# Shaping a nanobody against an acyl carrier protein

A helix-borne methionine, its flexible side chain nestled against hydrophobic nanobody residues, marks this site on an acyl carrier protein from Bacteroidota.

Target sequence: MEMQDFIEKFAFQLEDQNIEINAETNYVQSEFWDSLTAMVVKVMIEDEYGFDIPIDKLNGFISIESLFNYIEENKK

Starting nanobody: QVQLVESGGGLVQAGGSLRLSCAASGRTSIPYLSGWFRQAPGKEREFVAAITGSDGKTYYADSVKGRFTISRDNAKNTVYLQMNSLKPEDTAVYYCAAKVLGYLGGRRVVSFYWGQGTQVTVSS

A model of the two together, with the target as the first chain:
């Protein structure tokens, strides 16, 4: 799993396709982050990486990179 | 351009059942992802259940697993939430929502839609 591919898949979930995000983006604190966005990101993670992440956990990361690293450490 | 309308809410005693419907209208295909959310007074809106448009895979919040079932009737473009073994803590306004994909001039477009909500009240 590559970080850049994860960032691109994450960006696809967002309603505003012009938002710029990167590994350092604190998505939980962003204006685009809401309950529907969290749902679509959770579903993407499960479908693409086979990893069931609860919404409460998804809301607890400080960056896209920290989320990515958590998935990498736990999907095995 | 897409309108989601919930129905089926009401008052029910604890232990009872209700079935909610979310009908999609307008110029739309089956949504990429459909879901149910709920909001109790004084609380934030929370995820309840979701279903994918392509393969019908379902996802649930832990608090409703085994009691609620999300399903889809593609011919009617309608999503349902069957709620069994209802508890007073299930009392909330229930909203349906959808992620719809489209293309405009070869560019991908993502649109989110929300319904207006339907009240579910579970008395003890």
């Amino acid at each position: 799993m590559e970080m850049q591919d994860f960032i691109e898949k994450f960006a696809f979930q967002l309603e505003d396709q012009n938002i710029e995000i990167n590994a350092e983006t604190n998505y939980v604190q962003s204006e685009f982050w809401d309950s529907l966005t969290a749902m679509v990101v959770k579903v993407m993670i499960e479908d693409e990486y086979g990893f069931d992440i609860p919404i409460d956990k998804l809301n607890g990361f400080i960056s896209i990179e920290s989320l990515f690293n958590y998935i990498e450490e736990n999907k095995k | 351009q897409v309108q989601l309308v919930e129905s089926g809410g009401g008052l029910v005693q604890a232990g009872g059942s209700l079935r909610l419907s979310c009908a999609a209208s307008g110029r739309t295909s089956i949504p990429y992802l459909s879901g149910w959310f709920r909001q109790a007074p004084g609380k934030e809106r929370e995820f309840v259940a979701a279903i994918t448009g392509s393969d019908g895979k379902t996802y649930y919040a832990d608090s409703v697993k085994g009691r609620f079932t999300i399903s889809r009737d593609n011919a009617k473009n309608t999503v349902y939430l069957q709620m069994n073994s209802l508890k007073p803590e299930d009392t909330a306004v229930y909203y349906c929502a959808a992620k719809v994909l489209g293309y405009l001039g070869g560019r991908r477009v993502v649109s989110f839609y929300w319904g207006q909500g339907t009240q579910v009240t579970v008395s003890s």

Every structure and every verdict on binding here is computed, not measured. Numbering runs sequentially along each chain, without an antibody scheme. Each round modifies the working design, the best so far. Replaced residues belong to the binder, and the residues they touch belong to the target.

## Round 1: isoleucine in place of Tyr59, tryptophan in place of Ala98, arginine in place of Phe112

Tyr59 (CDR2) touches Val43 and Glu46 and hydrogen-bonds to Asp47. In CDR3, Ala98 grazes Leu36, while Phe112 meets Glu15 and Leu36. Is this variant the better binder?

Prediction: No, far worse. No reliable pose emerges to show why.

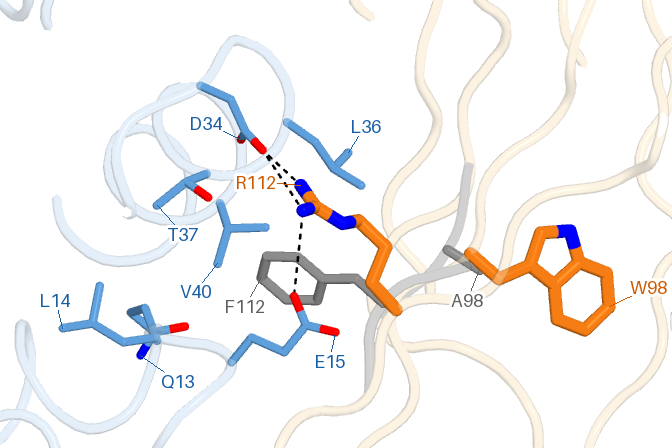
Arg112 and Trp98 near target Glu15 and Leu36, with old side chains gray, new ones orange and target residues blue. Throughout, dashed lines are the polar contacts of just the one model drawn; the text counts only contacts that most of the models share.

## Round 2: isoleucine in place of Leu33 and Val110, asparagine in place of Phe112

Leu33 (CDR1) rests against Met39, Val40 and Val43, Val110 (CDR3) against Glu15 and Gln17, and Phe112 against Glu15 and Leu36. Can I order this without risking binding?

Prediction: No, binding likely drops. Ile33 and Asn112 keep the same partners, but Ile110 loses Gln17, which may contribute.

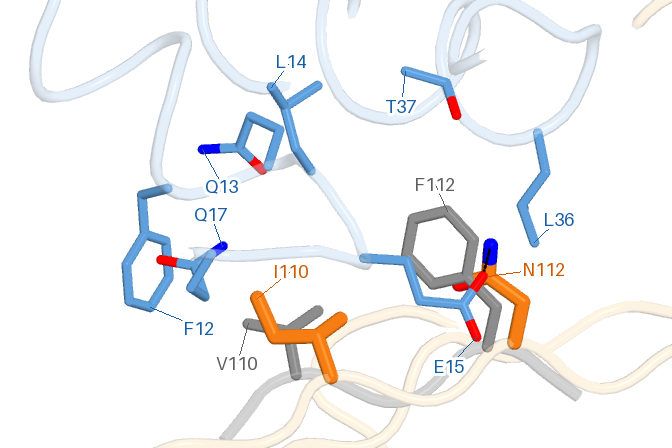
Asn112 and Ile110 near target Glu15, Gln17 and Leu36.

## Round 3: phenylalanine in place of Tyr32 and Tyr59, tyrosine in place of Gly35

In CDR1, Tyr32 grazes Phe12 and Gly35 grazes Met39; Tyr59 hydrogen-bonds to Asp47. Does this variant hold on more tightly?

Prediction: Seemingly not; its grip loosens greatly. Its placement is uncertain. Perhaps tyrosine cannot fit where glycine sits.

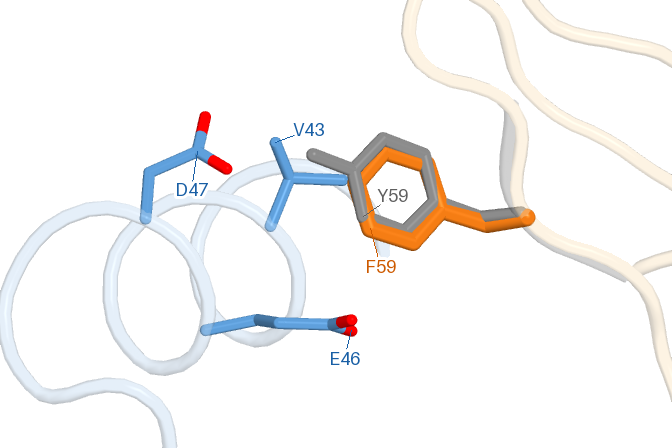
Phe59, laid onto the earlier pose, near target Val43, Glu46 and Asp47.

## Round 4: leucine in place of Ala97, arginine in place of Lys99, glutamate in place of Tyr113

In CDR3, Ala97 contacts Leu36, Tyr113 brushes it, and Lys99 hydrogen-bonds to Gln13. How would affinity compare?

Prediction: Much lower. Arg99 keeps that bond, but Leu97 scarcely meets Leu36 and binder Lys57 loses its salt bridge. Added bulk may unseat the interface.

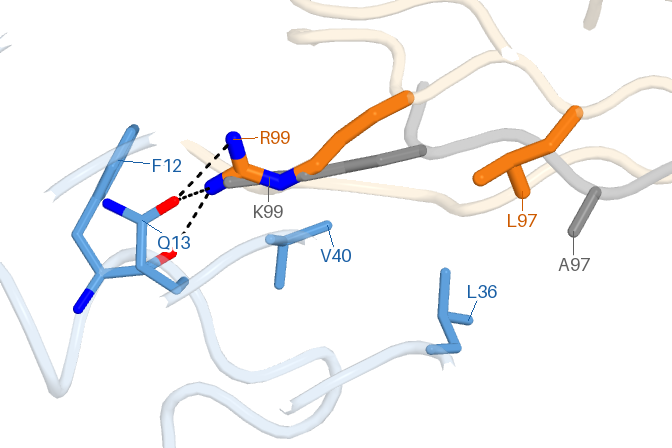
Arg99 and Leu97 near target Gln13, Leu36 and Val40.

## Round 5: proline in place of Ala50, arginine in place of Tyr59

Ala50 (CDR2) lies against Met39; Tyr59 engages Val43, Glu46 and Asp47. Does this pair make a better binder?

Prediction: No, far worse. There is no dependable pose; proline may distort the strand it occupies.

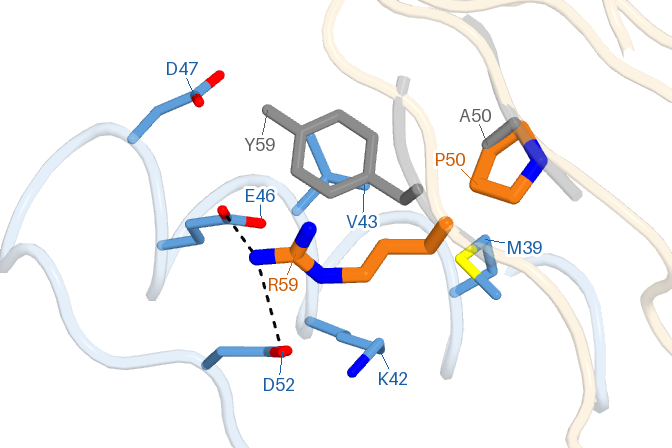
Arg59 and Pro50 near target Met39, Glu46 and Asp47.

## Round 6: arginine in place of Leu101, serine in place of Arg108

Both original CDR3 residues lean on Phe12. Is this safe to order?

Prediction: No, binding likely drops sharply. The complex cannot be placed confidently, though poorer cover for Phe12 is a plausible cause.

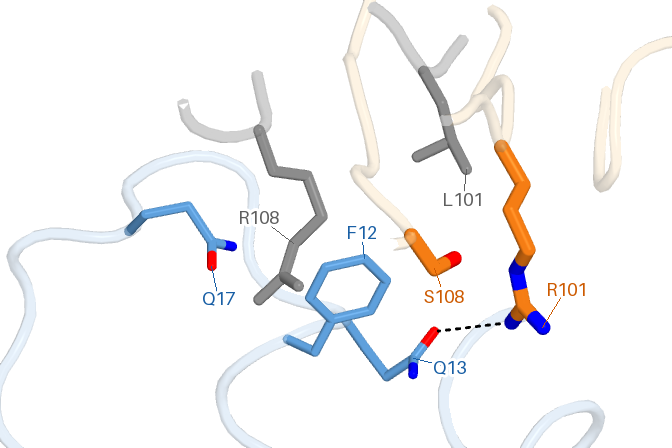
Arg101 and Ser108 near target Phe12, Gln13 and Gln17.

## Round 7: leucine in place of Val110, alanine in place of Ser111, tyrosine in place of Phe112

All three originals touch Glu15, Ser111 only lightly. Does the grip tighten?

Prediction: Seemingly not; it loosens greatly. Leu110 moves to Phe12 and Gln13, possibly displacing binder Leu101, which loses Phe12. The binder's Lys57 salt bridge also disappears.

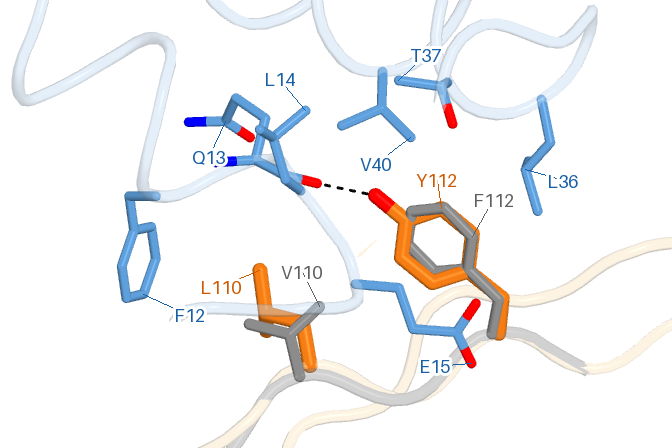
Tyr112 and Leu110 near target Phe12, Gln13 and Glu15.

## Round 8: serine in place of Gly35, threonine in place of Tyr113

Gly35 skims Met39, and Tyr113 skims Leu36. Where would affinity land?

Prediction: Lower. Thr113 makes no lasting contact, while binder framework residues Phe37 and Phe47 lose Met39 and Ile55 respectively, suggesting an indirect effect.

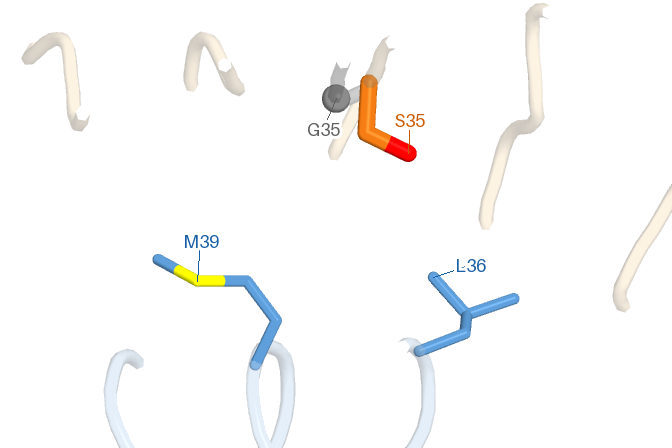
Ser35 near target Leu36 and Met39.

## Round 9: arginine in place of Lys57, histidine in place of Arg108 and Phe112

Lys57 (CDR2) forms a salt bridge with Asp47, Arg108 touches Phe12, and Phe112 meets Glu15 and Leu36. Is this the better binder?

Prediction: Yes, better. Arg57's broad, positive tip bridges both Glu46 and Asp47, His112 adds a hydrogen bond to Gln13's backbone, and His108 retains Phe12. Binder Tyr32 also gains Val43 and Asp47. The added polar pairing probably helps, and all three replacements enter the working design.

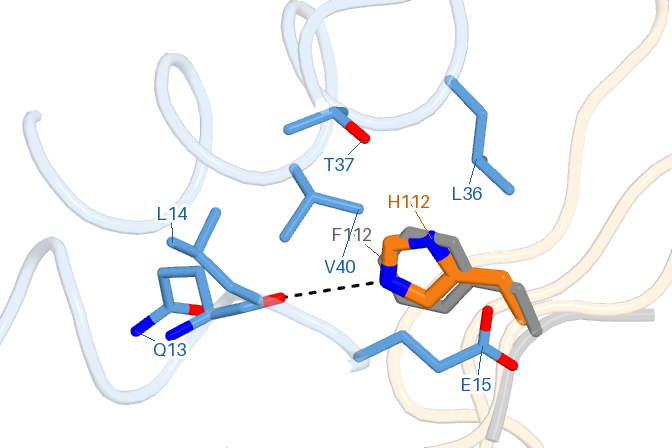
His112 near target Gln13, Glu15 and Leu36.

## Round 10: arginine in place of Leu33, serine in place of Ala97, asparagine in place of Tyr113

Leu33 covers Met39, Val40 and Val43; Ala97 and, faintly, Tyr113 touch Leu36. Can I order this without worry?

Prediction: No, binding likely falls steeply. No trustworthy pose results. Charged and polar groups probably suit this greasy patch poorly.

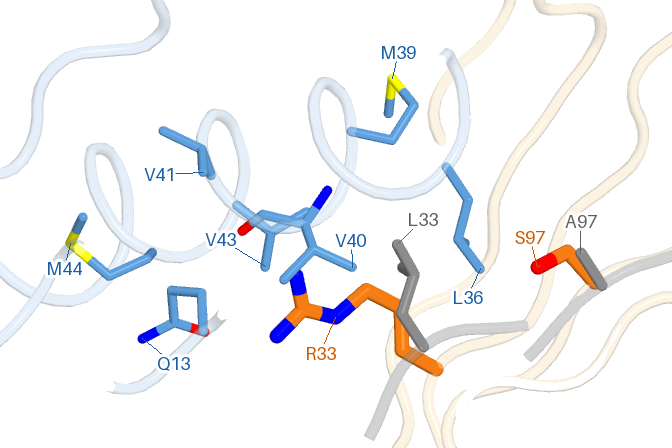
Arg33 and Ser97, laid onto the earlier pose, near target Leu36, Met39 and Val40.

## Round 11: histidine in place of Lys99, glutamate in place of Gly102

Lys99 hydrogen-bonds to Gln13 and touches Val40; Gly102 (CDR3) has no stable partner. Does this variant hold tighter?

Prediction: Seemingly yes. His99 keeps both contacts and Glu102 makes none, so the benefit may be indirect: binder His108 gains Gln17 and a hydrogen bond to Phe12's backbone. Both replacements carry forward.

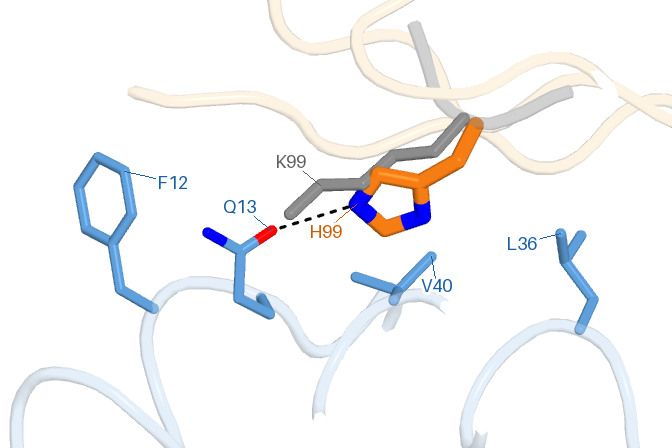
His99 near target Gln13 and Val40.

## Round 12: tyrosine in place of Leu33, isoleucine in place of Leu101

Leu33 spans Met39, Val40 and Val43; Leu101 now grazes Gln13. How would affinity respond?

Prediction: It falls. Ile101 reaches Phe12, but Tyr33 keeps only Val43. Its ring may crowd binder Tyr32, which loses Val40, Val43 and Asp47.

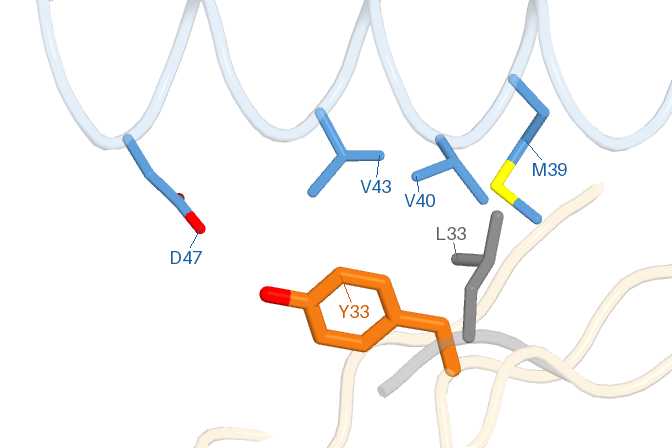
Tyr33 near target Met39, Val40 and Val43.

## Round 13: alanine in place of His108, arginine in place of Val110

His108 engages Phe12 and Gln17; Val110 lies along Gln13, Leu14 and Glu15. Is this binder better?

Prediction: No, worse. Both newcomers touch Phe12, but His108's hydrogen bond and their contacts with Leu14, Glu15 and Gln17 go, probably loosening the hold on that target loop.

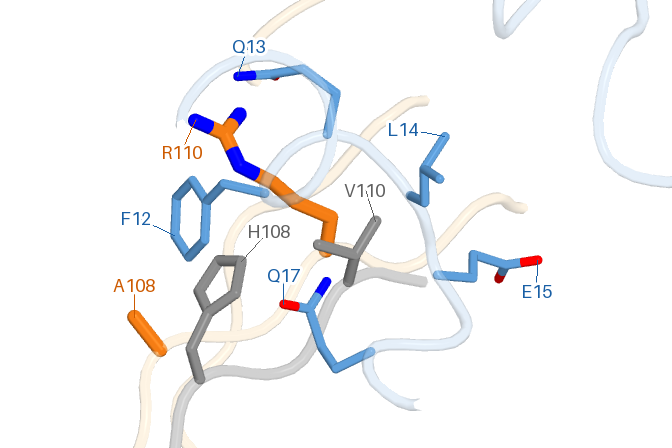
Arg110 and Ala108 near target Phe12, Gln13 and Glu15.

## Round 14: lysine in place of Arg57, threonine in place of Val110, phenylalanine in place of His112

Arg57 pairs with Glu46 and Asp47, Val110 lines Gln13 through Glu15, and His112 bonds to Glu15 through backbone. Can I safely order this?

Prediction: No, binding likely drops sharply. Lys57 bridges only Glu46, Thr110 turns to Phe12 and Gln17, and Phe112 lacks the backbone bond. These changes may add up.

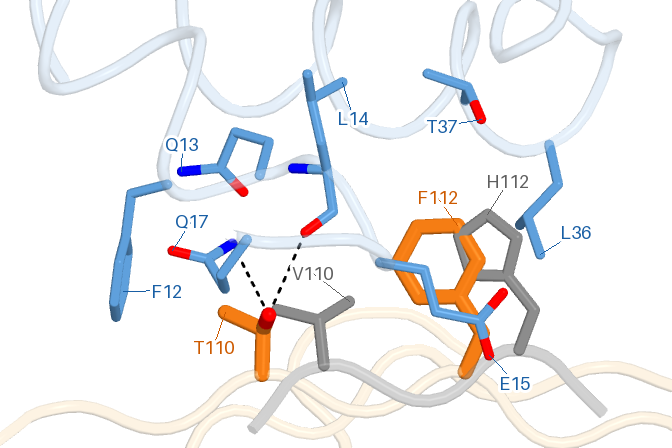
Thr110 and Phe112 near target Phe12, Glu15 and Gln17.

## Round 15: serine in place of Tyr32, tryptophan in place of Ala97, methionine in place of His112

Tyr32 engages Val40, Val43 and Asp47; Ala97 and His112 share Leu36. Is the hold firmer?

Prediction: Seemingly not; it weakens greatly. The pose shifts, Ser32 loses contact, and Met112 leaves Leu36. Bulky Trp97, against Leu36 and Val40, may force the move.

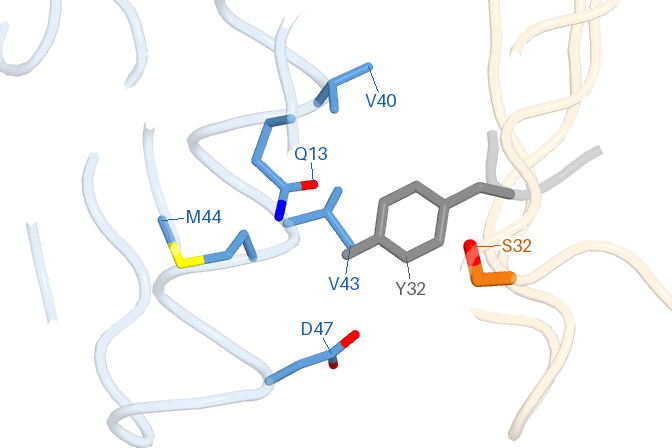
Ser32 with target Val40, Val43 and Asp47.

## Round 16: proline in place of Arg57 and Val110, phenylalanine in place of Leu101

Arg57 bridges Glu46 and Asp47, Val110 follows Gln13 through Glu15, and Leu101 brushes Gln13. How would affinity compare?

Prediction: Lower. Phe101 gains Phe12 and Pro110 meets Gln13 and Gln17, but proline cannot supply Arg57's salt bridges, a likely cost.

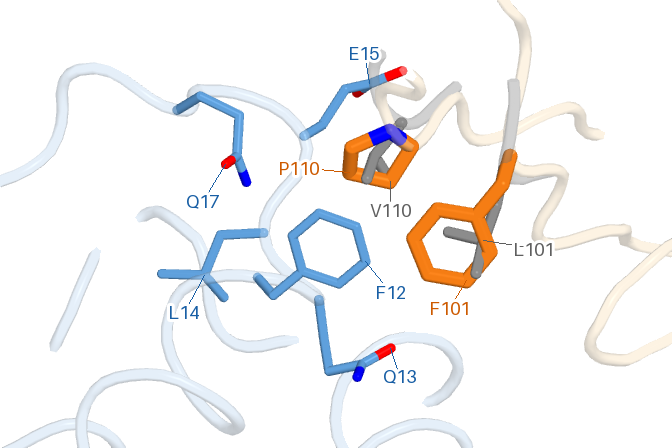
Pro110 and Phe101 near target Phe12, Gln13 and Gln17.

## Round 17: arginine in place of Asp55 and Ser111, serine in place of Leu101

Asp55 (CDR2) has no regular partner, Ser111 skims Glu15, and Leu101 skims Gln13. Is this the better binder?

Prediction: Yes, better. Binder His108 gains a hydrogen bond to Gln17, but other bonds vanish and the new residues hardly touch the target, so contacts do not explain the gain. Extra positive charge may complement this acidic protein. All three carry forward.

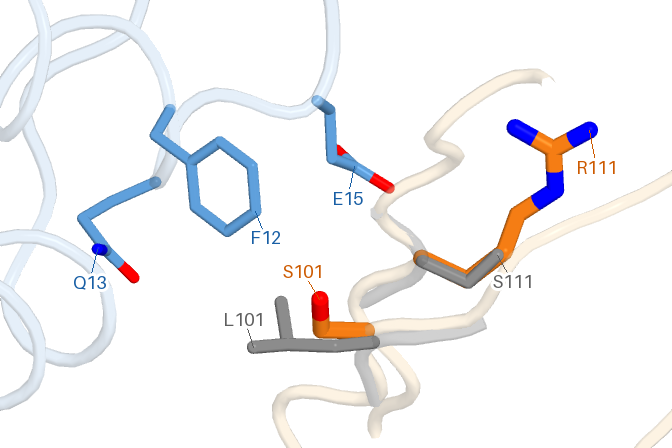
Ser101 and Arg111 near target Phe12, Gln13 and Glu15.

## Round 18: glutamate in place of Tyr59, asparagine in place of His99, arginine in place of His108

Tyr59 covers Met39, Lys42, Val43 and Glu46; His99 touches Gln13 and Val40; His108 engages Phe12 and Gln17. Can I order this without losing binding?

Prediction: No, binding likely plunges. Glu59 pairs with Lys42 but sits near Glu46 and Asp52, which probably repel it. Asn99 loses Gln13, and Arg108 loses Gln17.

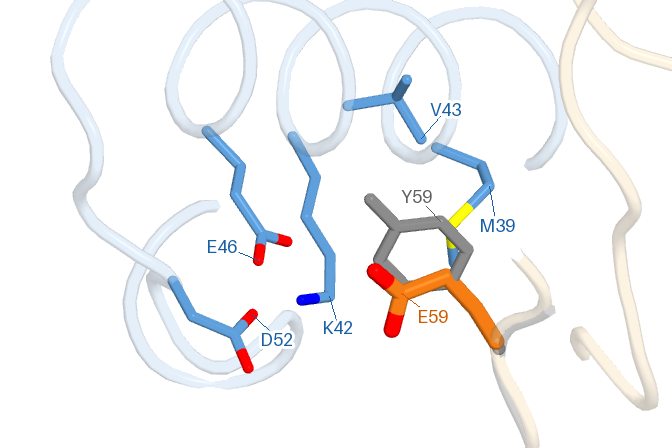
Glu59 near target Lys42, Glu46 and Asp52.

## Round 19: isoleucine in place of Leu33, arginine in place of Thr52

Leu33 touches Met39 and Val40; Thr52 (CDR2) touches Val43. Does this variant grip more tightly?

Prediction: Seemingly not; its grip loosens. Arg52 gains a salt bridge to Asp47 as binder Arg57 loses its own, apparently a mere exchange. Ile33 trades Met39 for Val43, perhaps a poorer fit.

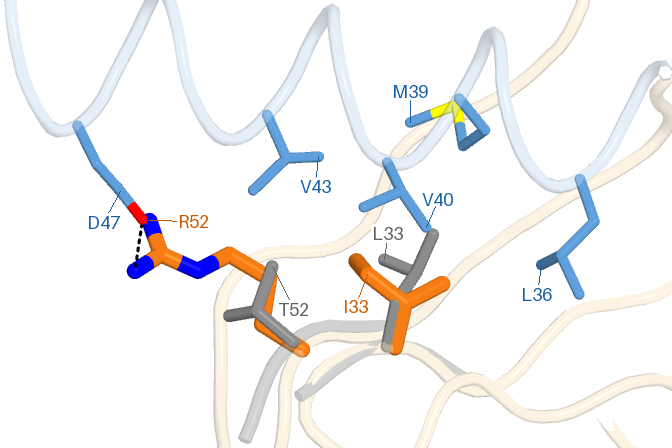
Ile33 and Arg52 near target Met39, Val43 and Asp47.

## The final design

The best design comes from round 17 and is predicted to bind far better than the start. It carries Arg55, Arg57, His99, Ser101, Glu102, His108, Arg111 and His112, and its interface is confidently modelled.

Final sequence: QVQLVESGGGLVQAGGSLRLSCAASGRTSIPYLSGWFRQAPGKEREFVAAITGSRGRTYYADSVKGRFTISRDNAKNTVYLQMNSLKPEDTAVYYCAAHVSEYLGGRHVVRHYWGQGTQVTVSS

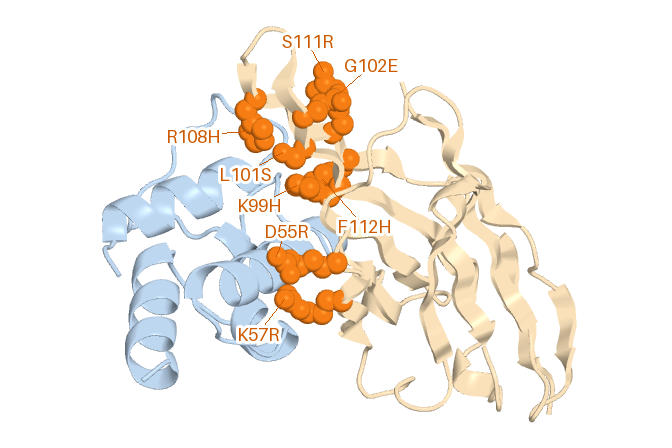
The final complex, with the target pale blue, the binder pale orange and side chains that differ from the start as orange spheres.

## What this target wants

Replacements always come in groups here, so preferences at single positions are inferences.

Against the target's hydrophobic Leu36, Met39, Val40 and Val43, the predictions favor a close, largely nonpolar fit: binder Leu33, small Ala97, and aromatic Phe37, Phe47 and Trp114. Beside target Glu46 and Asp47, they favor arginine at binder position 57 and tyrosines at 32 and 59, which both pack and hydrogen-bond. Along target Phe12 to Gln17, they favor compact Val110 and histidines at 99, 108 and 112, rings that can also make polar contacts. Peripheral positive charge may help.

The predictions discourage bulk at binder positions 35 and 97, acid at 59, and a second arginine competing for target Asp47. Every variant that replaces binder Leu33, Tyr59, Ala97 or Val110 is predicted to bind worse, even when that replacement is conservative.